# Supplementary Note: Single and Paired Swaps in an Fv Against a Molybdopterin Synthase Sulfur Carrier Subunit

The target is the molybdopterin synthase sulfur carrier subunit from Bacteroidota (the sequence may be one domain of it).

Target sequence: MKIHAFGAAKDITGSSLIDFPVEETFVKVKDLKSLLYAKYPDLTNLPSLAISVNLFYASEDTMVNKHDEVALIPPVSGG

Starting binder, an antibody Fv (VH and VL): VH: QVQLQQSGPELVRPGASVKMSCKASGYTFTKYGMHWVKQRPGQALEWIGMIIPESGIVTLNQKFRGKATLNVDKSSNTAYMQLSSLTSEDSAVYYCARITYSNNYWGQGTTLTVSS VL: DIQMTQSPASLSASVGETVTITCRASENLFGFLTWYQQKQGKSPQLLVYNLEYLAEGVPSRFSGSGSGTQFSLKINSLQPEDFGGYFCQHINMLTNTFGGGTKLEVK

This is the structural model for those sequences.
């Protein structure tokens, strides 16, 4: 599964585009976030990390597959 | 393979309305937003708006509020755009597009000519 | 609303030259910047996504760069097929904005 990372999330993953293998054909966003936190523990340091799917903000229950474009969207703060 | 097939060219009079279509194939229609883009001859691309087929939620460029209406028919995998109160400034090529981060698919465009 | 200023509006160059097109945004885009090529009478074609990644089939003579509010597309050693239109785009979950475009013509 390809995952895009932006802003502070990119700094943590080390790349704006990562290959993140997932065994299941379909996975819920909430379960994908748990797997991501296990591999990239510093993502838990972000105050709020959103997931987008195909350029839309996804809910925790959204199902994703290998054809979906997933992105890690950190909060945008003043600066 | 992803394809976006747009309806044919339109020639209309000022003040009329027109409805153009964009038929999608080769992907799960409801998983992706459909964008509409205007381009007048020799000019830049101008974003009209986007519709989320699953929910029917529309986001329009403020410039096109009252001008453009976006709809989908999920059973036929087809997006529609209606333009109302046409003037010569509406003469343009109109594209539908499925846009994500790394994959973009554009229709061939529909030419609209509004005769004065 | 985010404003995108693309320059130059037109550019004349010869085959074999290297050119740079720039795009400036009114605010930080956080990496949401895309480049398109558009041949006359054709729909846009994706060229570069997420600032720097080449789309499938795009030759390595194209490169994208930039950060924050300023971005560039560089074309090394122009080929005859490279003449045409070029546009930057900012798109995310909420907004979609195109730059004004650059017409690249043979000198």
């Amino acid at each position: 599964m390809k995952i895009h990372a932006f802003g502070a999330a990119k700094d943590i993953t080390g790349s704006s585009l990562i290959d993140f293998p997932v065994e299941e054909t379909f996975v819920k966003v909430k379960d994908l976030k748990s797997l991501l936190y296990a591999k990239y523990p510093d993502l838990t340091n972000l105050p709020s990390l959103a997931i987008s799917v195909n350029l839309f903000y996804a809910s925790e229950d959204t199902m994703v597959n290998k054809h979906d474009e997933v992105a890690l969207i950190p909060p945008v703060s003043g600066g | 393979q992803v394809q976006l097939q747009q309806s044919g060219p339109e020639l209309v009079r000022p003040g009329a309305s027109v409805k153009m279509s964009c038929k999608a194939s080769g992907y799960t229609f409801t998983k992706y937003g459909m964008h509409w883009v205007k381009q007048r001859p020799g000019q830049a691309l101008e974003w009209i708006g986007m519709i989320i087929p699953e929910s029917g939620i529309v986001t329009l460029n403020q410039k096109f509020r009252g001008k453009a209406t976006l709809n989908v028919d999920k059973s036929s995998n087809t997006a529609y755009m209606q333009l109302s109160s046409l003037t010569s400034e509406d003469s343009a090529v109109y594209y539908c597009a499925r846009i994500t981060y790394s994959n973009n698919y554009w229709g061939q465009g529909t030419t609209l000519t509004v005769s004065s | 609303d985010i404003q995108m200023t693309q320059s130059p509006a037109s550019l004349s160059a010869s085959v074999g030259e290297t050119v740079t097109i720039t795009c400036r945004a009114s605010e930080n885009l956080f990496g949401f910047l895309t480049w398109y090529q558009q041949k006359q009478g054709k729909s846009p074609q994706l060229l570069v996504y997420n600032l720097e990644y080449l789309a499938e089939g795009v030759p390595s003579r194209f490169s994208g760069s930039g950060s924050g509010t300023q971005f560039s597309l560089k074309i090394n050693s122009l080929q005859p097929e490279d003449f045409g239109g070029y546009f930057c785009q900012h798109i995310n979950m909420l907004t979609n904005t195109f730059g004004g475009g650059t017409k690249l013509e043979v000198k």

Structures and outcomes alike are computed, not measured: each candidate is judged by how a structure prediction model rates its interface beside that of the parent, the best design so far. Residues are numbered sequentially along each chain as shown.

## 1. VH Y32→R

The first candidate replaces Y32, in CDR-H1 of VH. In the parent, here the starting binder, this tyrosine packs against target N54, and its side chain hydrogen-bonds to the backbone of target H67.

Against the target, the Y32→R variant is predicted to perform far worse than the parent, which is retained. The model does not place R32 reliably, so neither tyrosine contact has a dependable replacement. A likely reason is that a long, charged, flexible side chain is a poor substitute for a flat aromatic ring against N54.

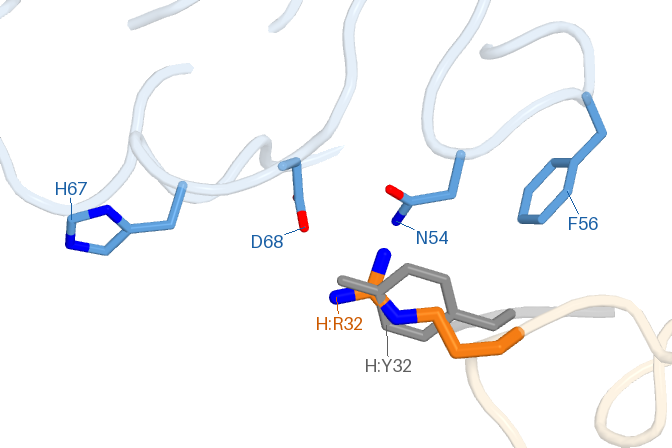
*Close-up of VH Y32→R with target residues N54, F56, H67 and D68; the old side chain is gray, the new one orange and the target's residues blue. Each close-up shows one of several predicted models, with close polar atoms joined by dashes; only those that persist from model to model count as bonds in the text.*

## 2. VH T100→I / VL F32→M

This candidate joins two swaps. T100, in CDR-H3 of VH, packs on target N54 and hydrogen-bonds to target E69. F32, in CDR-L1 of VL, packs on target F6 and I73.

T100→I / F32→M in the binder: likely a better binder than the parent, by a plain margin, so both swaps are carried forward. I100 packs on N54 and E69 without the hydrogen bond, while M32 keeps F6 but gives up I73. Elsewhere, VL F30 gains contact with target G7, and VH Y101 loses its contact with H4 and its hydrogen bond to S52. VH N103 also loses its backbone hydrogen bond to E69. The contact changes do not clearly explain the gain, and the pair leaves open which swap is responsible.

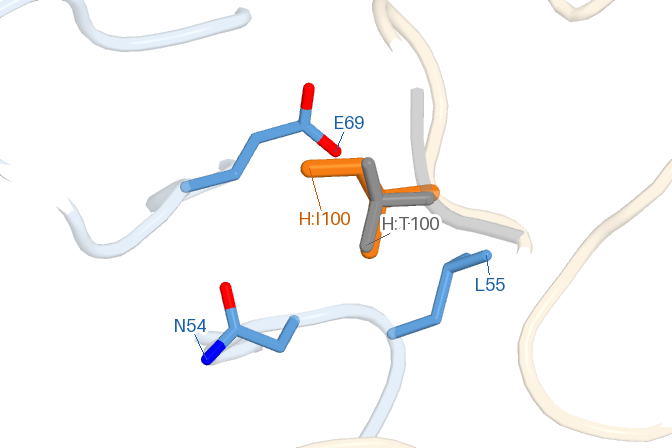
*Close-up of VH T100→I with target residues N54, L55 and E69.*

## 3. VL F30→L

F30 sits in CDR-L1 of VL. In the new parent it packs on target G7 and V76.

The binder with F30→L should bind the target less avidly than the parent, a plain predicted loss, and F30 stays. L30 keeps only a faint touch on V76 and loses G7. Nearby, VL N50 drops its hydrogen bond to H4 and its packing on F6. VH Y101 regains H4 but loses A71, and VL Y53 gains a hydrogen bond to S16. Leucine is greasy but lacks the broad, flat face of phenylalanine, which may be why it covers this edge of the target less well.

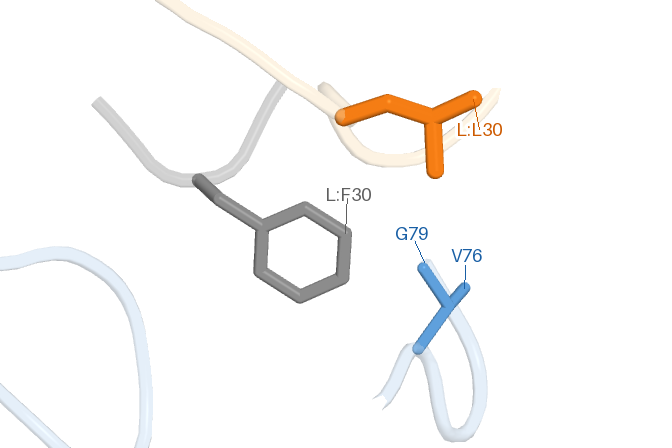
*Close-up of VL F30→L, the old binder laid onto the new pose, with target residues V76 and G79.*

## 4. VH Y101→F

Y101 lies in CDR-H3 of VH. It packs on target F6, L55, E69 and A71, and its backbone hydrogen-bonds to E69. In the parent its side chain has no recorded hydrogen bond.

Affinity annotation (Y101→F): a plain predicted improvement over the parent, and F101 is carried forward. The new ring keeps every one of those contacts, backbone hydrogen bond included, and adds I73. The swap removes only a hydroxyl, so the likely benefit is that a polar group without a partner no longer has to be buried among mostly greasy neighbors.

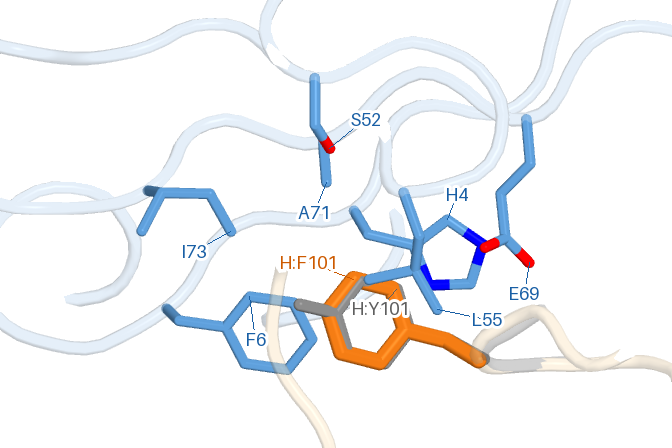
*Close-up of VH Y101→F with target residues H4, F6, S52, L55, E69, A71 and I73.*

## 5. VH Y32→N / VH S102→I

Two VH swaps come together here. Y32, in CDR-H1, packs on target N54. S102, in CDR-H3, hydrogen-bonds to target E69 through both its backbone and its side chain.

Basically, Y32→N / S102→I is predicted to push binding sharply downward, and the parent is unchanged. Neither new side chain is placed with any certainty. Asparagine has no ring to lay against N54, and isoleucine cannot offer a side-chain hydrogen bond to the acidic E69. Either loss could matter, and the candidate does not separate them.

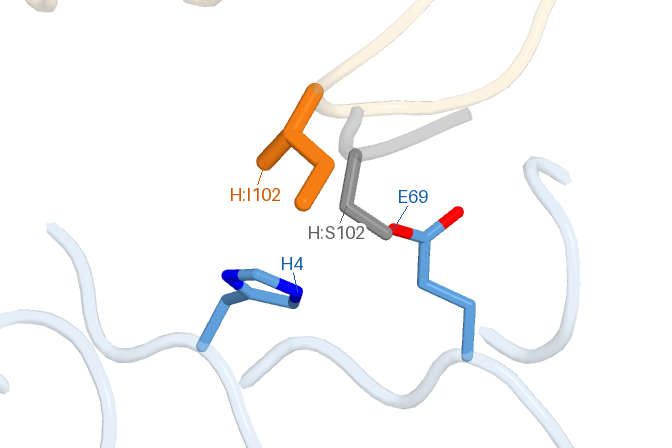
*Close-up of VH S102→I with target residues H4 and E69.*

## 6. VH F101→L / VL I91→Y

F101, in CDR-H3 of VH, packs on target F6, L55, E69, A71 and I73, with a backbone hydrogen bond to E69. I91, in CDR-L3 of VL, packs on target L55.

Against the target, the F101→L / I91→Y variant is predicted to perform far worse than the parent, which is kept. L101 holds F6, L55, E69 and the backbone hydrogen bond and picks up H4, but it loses A71 and I73. Y91 still packs on L55. The backbone of VL F30 also loses its hydrogen bond with the backbone of G7. A smaller, non-aromatic side chain at 101 probably fills the site less completely, though the bulkier Y91 may share the blame.

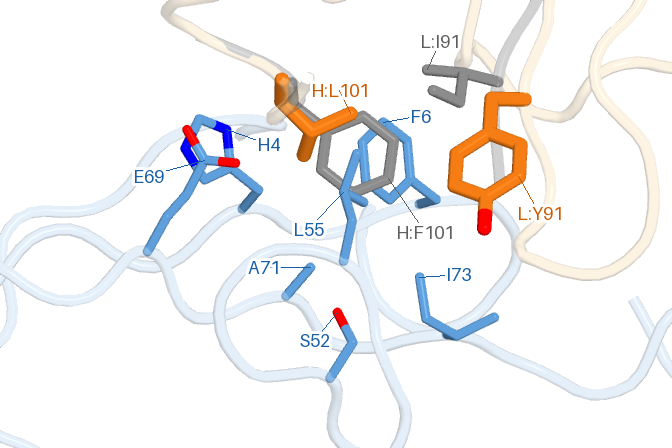
*Close-up of VH F101→L and VL I91→Y with target residues H4, F6, S52, L55, E69, A71 and I73.*

## 7. VH G33→V

G33 is in CDR-H1 of VH, beside Y32. With no side chain, it only grazes target F56.

G33→V in the binder: likely a much poorer binder than the parent, so the glycine remains. V33 does pack on F56, yet contacts around it give way. VH K31 loses its backbone hydrogen bond to N54, I100 loses E69, and F101 loses its backbone hydrogen bond to E69. F101 gains H4 and S102 gains a hydrogen bond to K2. The added bulk probably disturbs the loop more than the new contact repays.

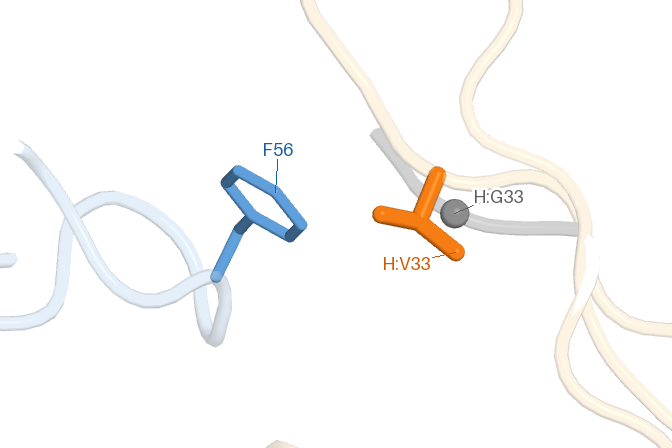
*Close-up of VH G33→V with target residue F56.*

## 8. VL N50→I

N50, in CDR-L2 of VL, hydrogen-bonds to target H4 and packs on target F6.

The binder with N50→I should bind the target less avidly than the parent, by a plain margin, and N50 stays. I50 packs on both H4 and F6, but it cannot hydrogen-bond through its side chain. VH F101 also loses A71, and the backbone hydrogen bond between VL F30 and G7 disappears. The lost polar partner for H4 is the likeliest cause, since greasy contact is preserved.

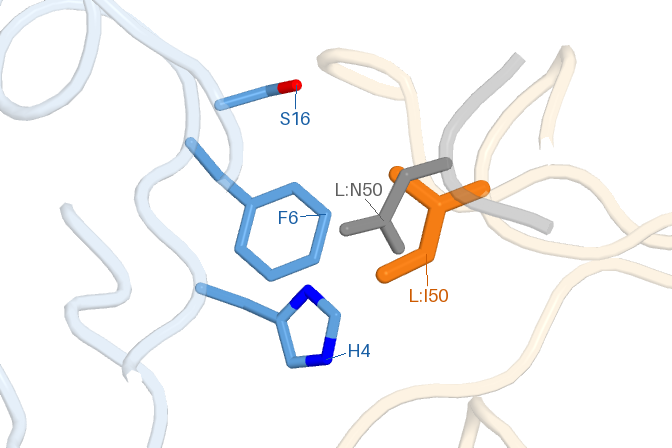
*Close-up of VL N50→I with target residues H4, F6 and S16.*

## 9. VL F30→R

This candidate returns to F30 in CDR-L1 of VL. In the current parent it packs on target G7 and shares a backbone-to-backbone hydrogen bond with it.

Affinity annotation (F30→R): a large predicted decline from the parent, which carries on unchanged. R30 makes no lasting contact with the target, and VL N50 loses both H4 and F6. Arginine is long and charged, and it probably cannot replace the flat, greasy surface that phenylalanine lays over G7.

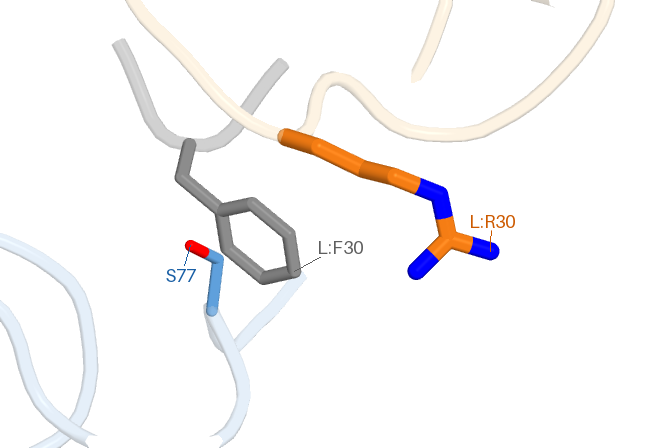
*Close-up of VL F30→R, the old binder laid onto the new pose, with target residue S77.*

## 10. VH I100→T

I100, in CDR-H3 of VH, packs on target N54 and E69. This swap restores the threonine of the starting binder while leaving the other accepted swaps in place.

Basically, I100→T is predicted to push binding nowhere: it comes out about level with the parent, and I100 is kept. T100 packs on N54 and recovers a hydrogen bond to E69. The likely reading is that greasy contact with E69 and a hydrogen bond to it are worth about the same here. It also suggests that I100 alone contributes little to the parent's standing.

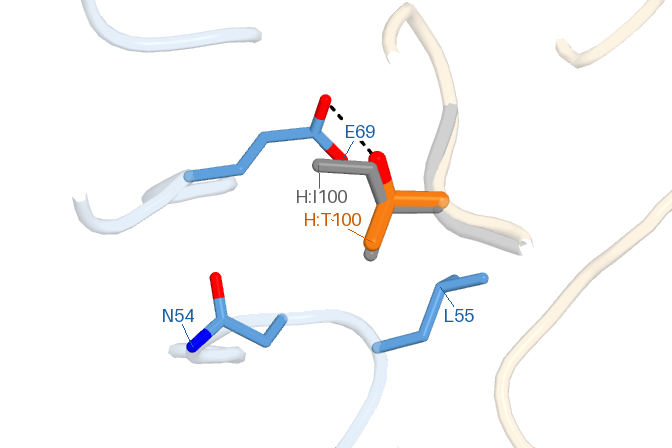
*Close-up of VH I100→T with target residues N54, L55 and E69.*

## 11. VL F30→W

F30 in CDR-L1 of VL is swapped once more. It still packs on target G7 and keeps the backbone-to-backbone hydrogen bond there.

Against the target, the F30→W variant is predicted to perform on par with the parent, and F30 is retained. W30 reproduces both the packing on G7 and the backbone hydrogen bond. Tryptophan is larger but also flat and aromatic, which probably explains why it is tolerated.

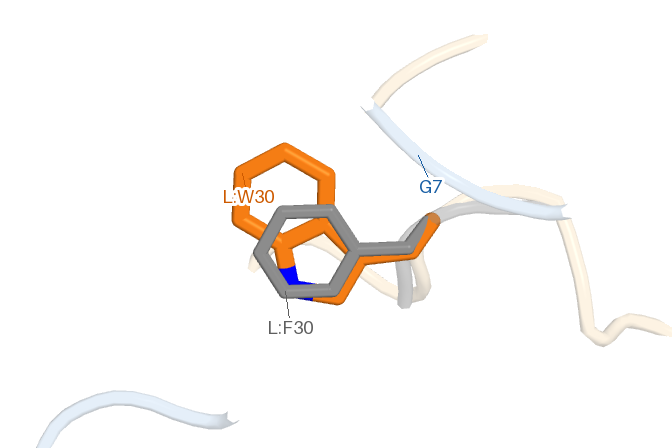
*Close-up of VL F30→W with target residue G7.*

## 12. VL L94→G

L94 is in CDR-L3 of VL, where it just brushes target Y57.

L94→G in the binder: likely a far poorer binder than the parent, so L94 stays. G94 has no steady contact with the target. Losing so light a touch hardly accounts for so large a drop. Glycine also makes a chain more flexible, so a less settled CDR-L3 is a plausible cause, though the contacts do not show it.

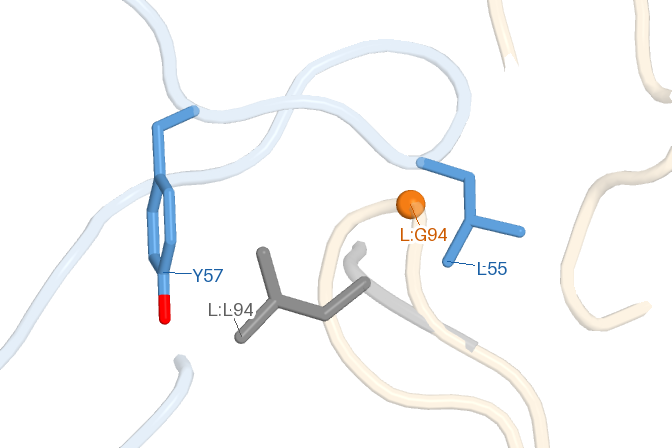
*Close-up of VL L94→G with target residues L55 and Y57.*

## 13. VH Y32→I / VH I52→T

Both swaps are in VH. Y32, in CDR-H1, packs on target N54; I52, in CDR-H2, packs on target F56.

The binder with Y32→I / I52→T should bind the target far less avidly than the parent, which is kept. I32 still packs on N54 and T52 still packs on F56. The losses lie elsewhere: the backbone hydrogen bonds of VH K31 to N54 and of F101 to E69, and the one between VL F30 and G7. F101 gains H4, and N103 gains a backbone hydrogen bond to E69. Loss of the aromatic ring at 32 is a likely contributor, but the share due to I52→T is unresolved.

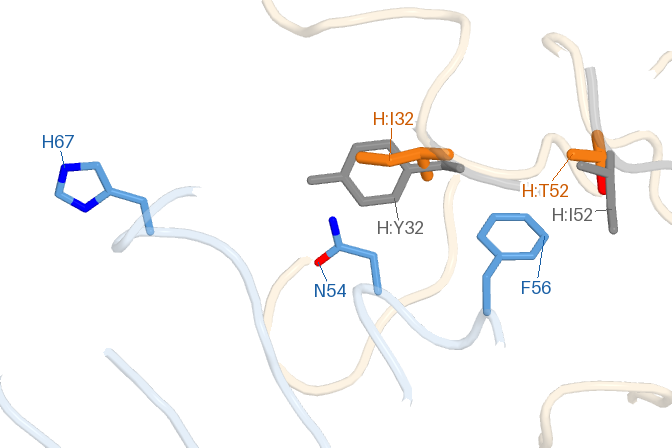
*Close-up of VH Y32→I and I52→T with target residues N54, F56 and H67.*

## 14. VL N92→V

N92, in CDR-L3 of VL, only skims target L55.

Affinity annotation (N92→V): a large predicted decline from the parent, and N92 remains. V92 has no steady contact with the target, and the backbone hydrogen bond between VL F30 and G7 is lost. These changes look too small to explain the result. Valine cannot make asparagine's side-chain hydrogen bonds, so N92 may matter within the binder's own loop, but that is a guess.

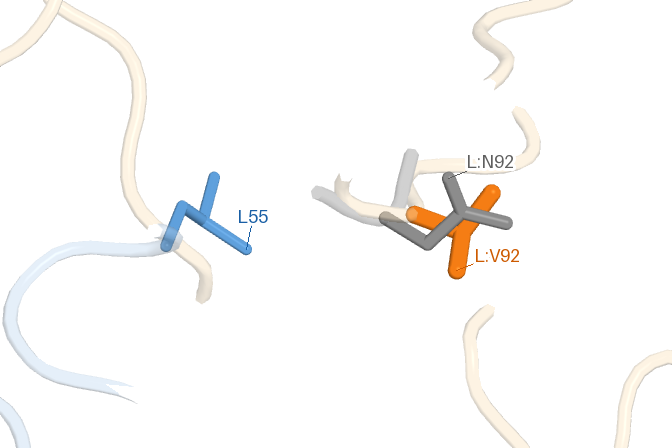
*Close-up of VL N92→V with target residue L55.*

## 15. VH Y32→T

Y32 in CDR-H1 of VH is swapped on its own. It packs on target N54.

Basically, Y32→T is predicted to push binding steeply downward, and the tyrosine is kept. T32 makes only slight contact with N54 and F56. VH K31 loses its backbone hydrogen bond to N54, I100 loses E69, and F101 loses its backbone hydrogen bond to E69, while F101 gains H4 and S102 gains a hydrogen bond to K2. Threonine is probably too small to cover N54 as the ring does.

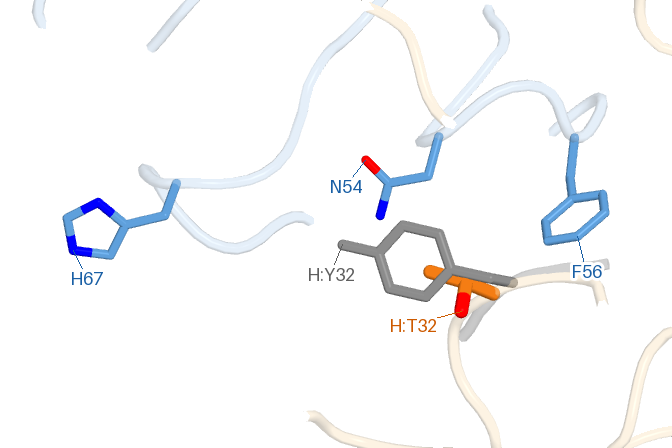
*Close-up of VH Y32→T with target residues N54, F56 and H67.*

## 16. VL N50→D / VL L94→I

Both swaps are in VL. N50, in CDR-L2, hydrogen-bonds to target H4 and packs on F6. L94, in CDR-L3, lightly touches target Y57.

Against the target, the N50→D / L94→I variant is predicted to perform worse than the parent, by a plain margin, and the parent stands. D50 hydrogen-bonds to S16 but gives up H4 and F6, while I94 touches Y57 as lightly as before. VL M32 gains H4, VH F101 loses A71, and VL F30 loses both its contacts with G7. The charged acid probably does not stand in for the neutral amide at 50, though the pair leaves the role of I94 open.

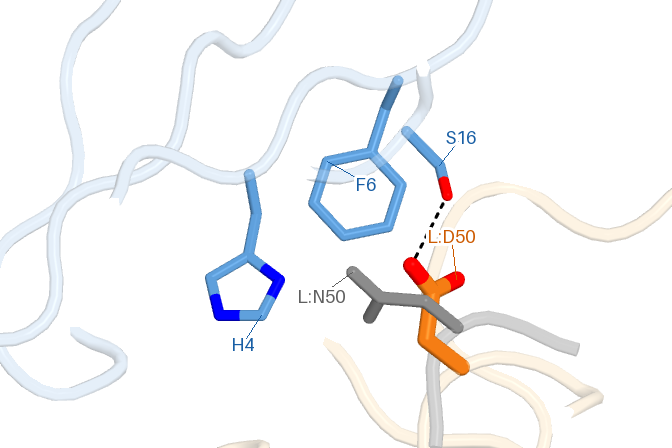
*Close-up of VL N50→D with target residues H4, F6 and S16.*

## 17. VH I52→N / VL Y53→I

I52, in CDR-H2 of VH, packs on target F56. Y53, in CDR-L2 of VL, packs on target L17 and hydrogen-bonds to target S15.

I52→N / Y53→I in the binder: likely a better binder than the parent, by a plain margin, so both swaps are carried forward. N52 still packs on F56. I53 keeps L17 without the hydrogen bond to S15, and VL N50 gains packing on S16. Isoleucine is a natural greasy match for L17, which may help, but the two swaps are not separated.

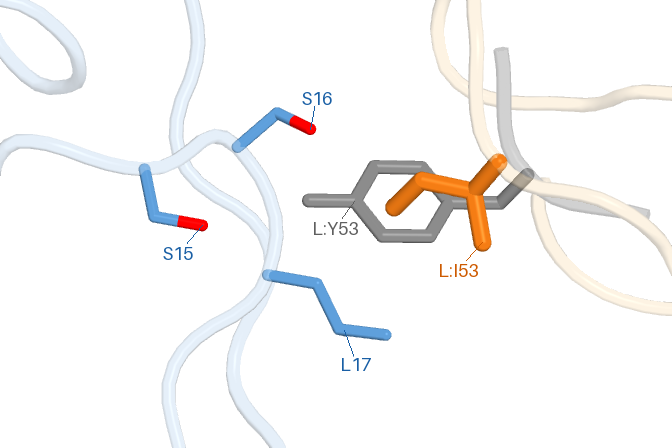
*Close-up of VL Y53→I with target residues S15, S16 and L17.*

## 18. VL N50→Y

N50 in CDR-L2 of VL now does more than before. It hydrogen-bonds to target H4 and to the backbone of S16, and packs on F6 and S16.

The binder with N50→Y should bind the target far less avidly than the parent, which is kept. Y50 packs on H4 and F6 but loses both hydrogen bonds and S16. VL F30 loses its packing and backbone hydrogen bond at G7, and VL Y49 loses H4. The ring is probably too bulky for a spot that a compact amide fills well.

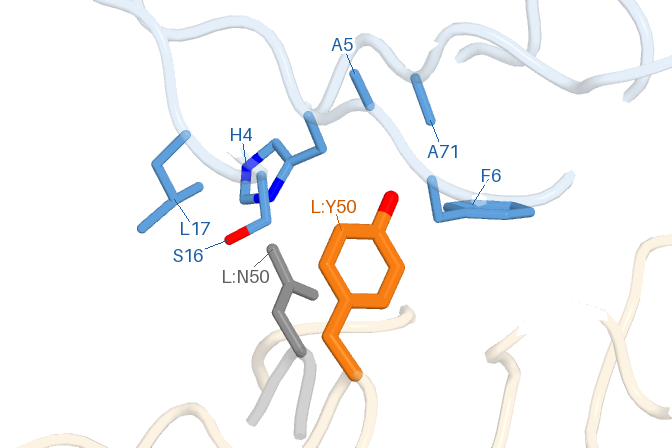
*Close-up of VL N50→Y with target residues H4, A5, F6, S16, L17 and A71.*

## Overall best design

The overall best is the parent left standing after the last candidate. It carries VH I52→N, T100→I and Y101→F with VL F32→M and Y53→I, and is predicted to bind far better than the starting binder.

Final sequence: VH: QVQLQQSGPELVRPGASVKMSCKASGYTFTKYGMHWVKQRPGQALEWIGMINPESGIVTLNQKFRGKATLNVDKSSNTAYMQLSSLTSEDSAVYYCARIIFSNNYWGQGTTLTVSS VL: DIQMTQSPASLSASVGETVTITCRASENLFGMLTWYQQKQGKSPQLLVYNLEILAEGVPSRFSGSGSGTQFSLKINSLQPEDFGGYFCQHINMLTNTFGGGTKLEVK

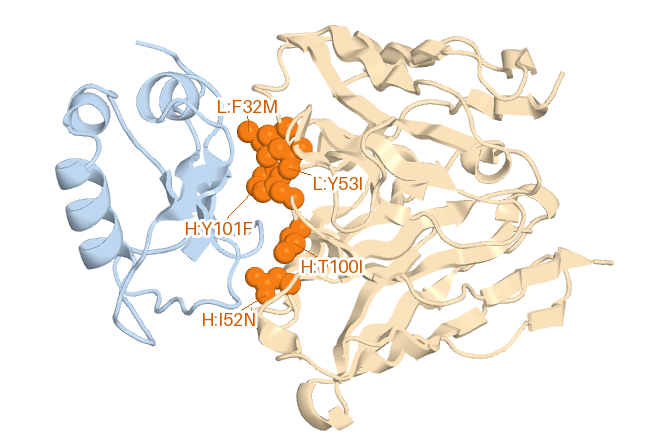
*The whole final complex, target pale blue and binder pale orange, with the side chains that differ from the start as orange spheres.*

## What this target wants from a binder

The predictions favor an aromatic side chain at three places. VH 32 should stay tyrosine against target N54: arginine and threonine each cost a great deal alone, and asparagine and isoleucine fared as badly in pairs. VL 30 wants a flat ring over G7, where phenylalanine and tryptophan are level, leucine is worse and arginine far worse. VH 101 prefers phenylalanine to tyrosine among F6, L55, A71 and I73; leucine looks poor, though it was tried only alongside another swap.

VL 50 wants a compact, neutral amide that can hydrogen-bond to H4 and S16. Isoleucine and tyrosine both lose ground there, and aspartate does so in a pair. VH 33 is best left as glycine. VL 92 and 94 touch the target little, yet N92→V and L94→G are both predicted to be very costly, so light contact does not make a position free to change.

Some positions are more forgiving. VH 100 accepts isoleucine or threonine about equally. VH N52, VL M32 and VL I53 each arrived in a favorable pair, so their separate worth is unknown. VH K31, with its salt bridge to D68, and VH S102, with its hydrogen bonds to E69, look worth keeping, but neither was tested alone. Overall, the predictions favor rings and greasy side chains over the target's greasy surface and hydrogen bonds at its polar edge, and they disfavor arginine at the aromatic positions tested and added bulk in tight spots.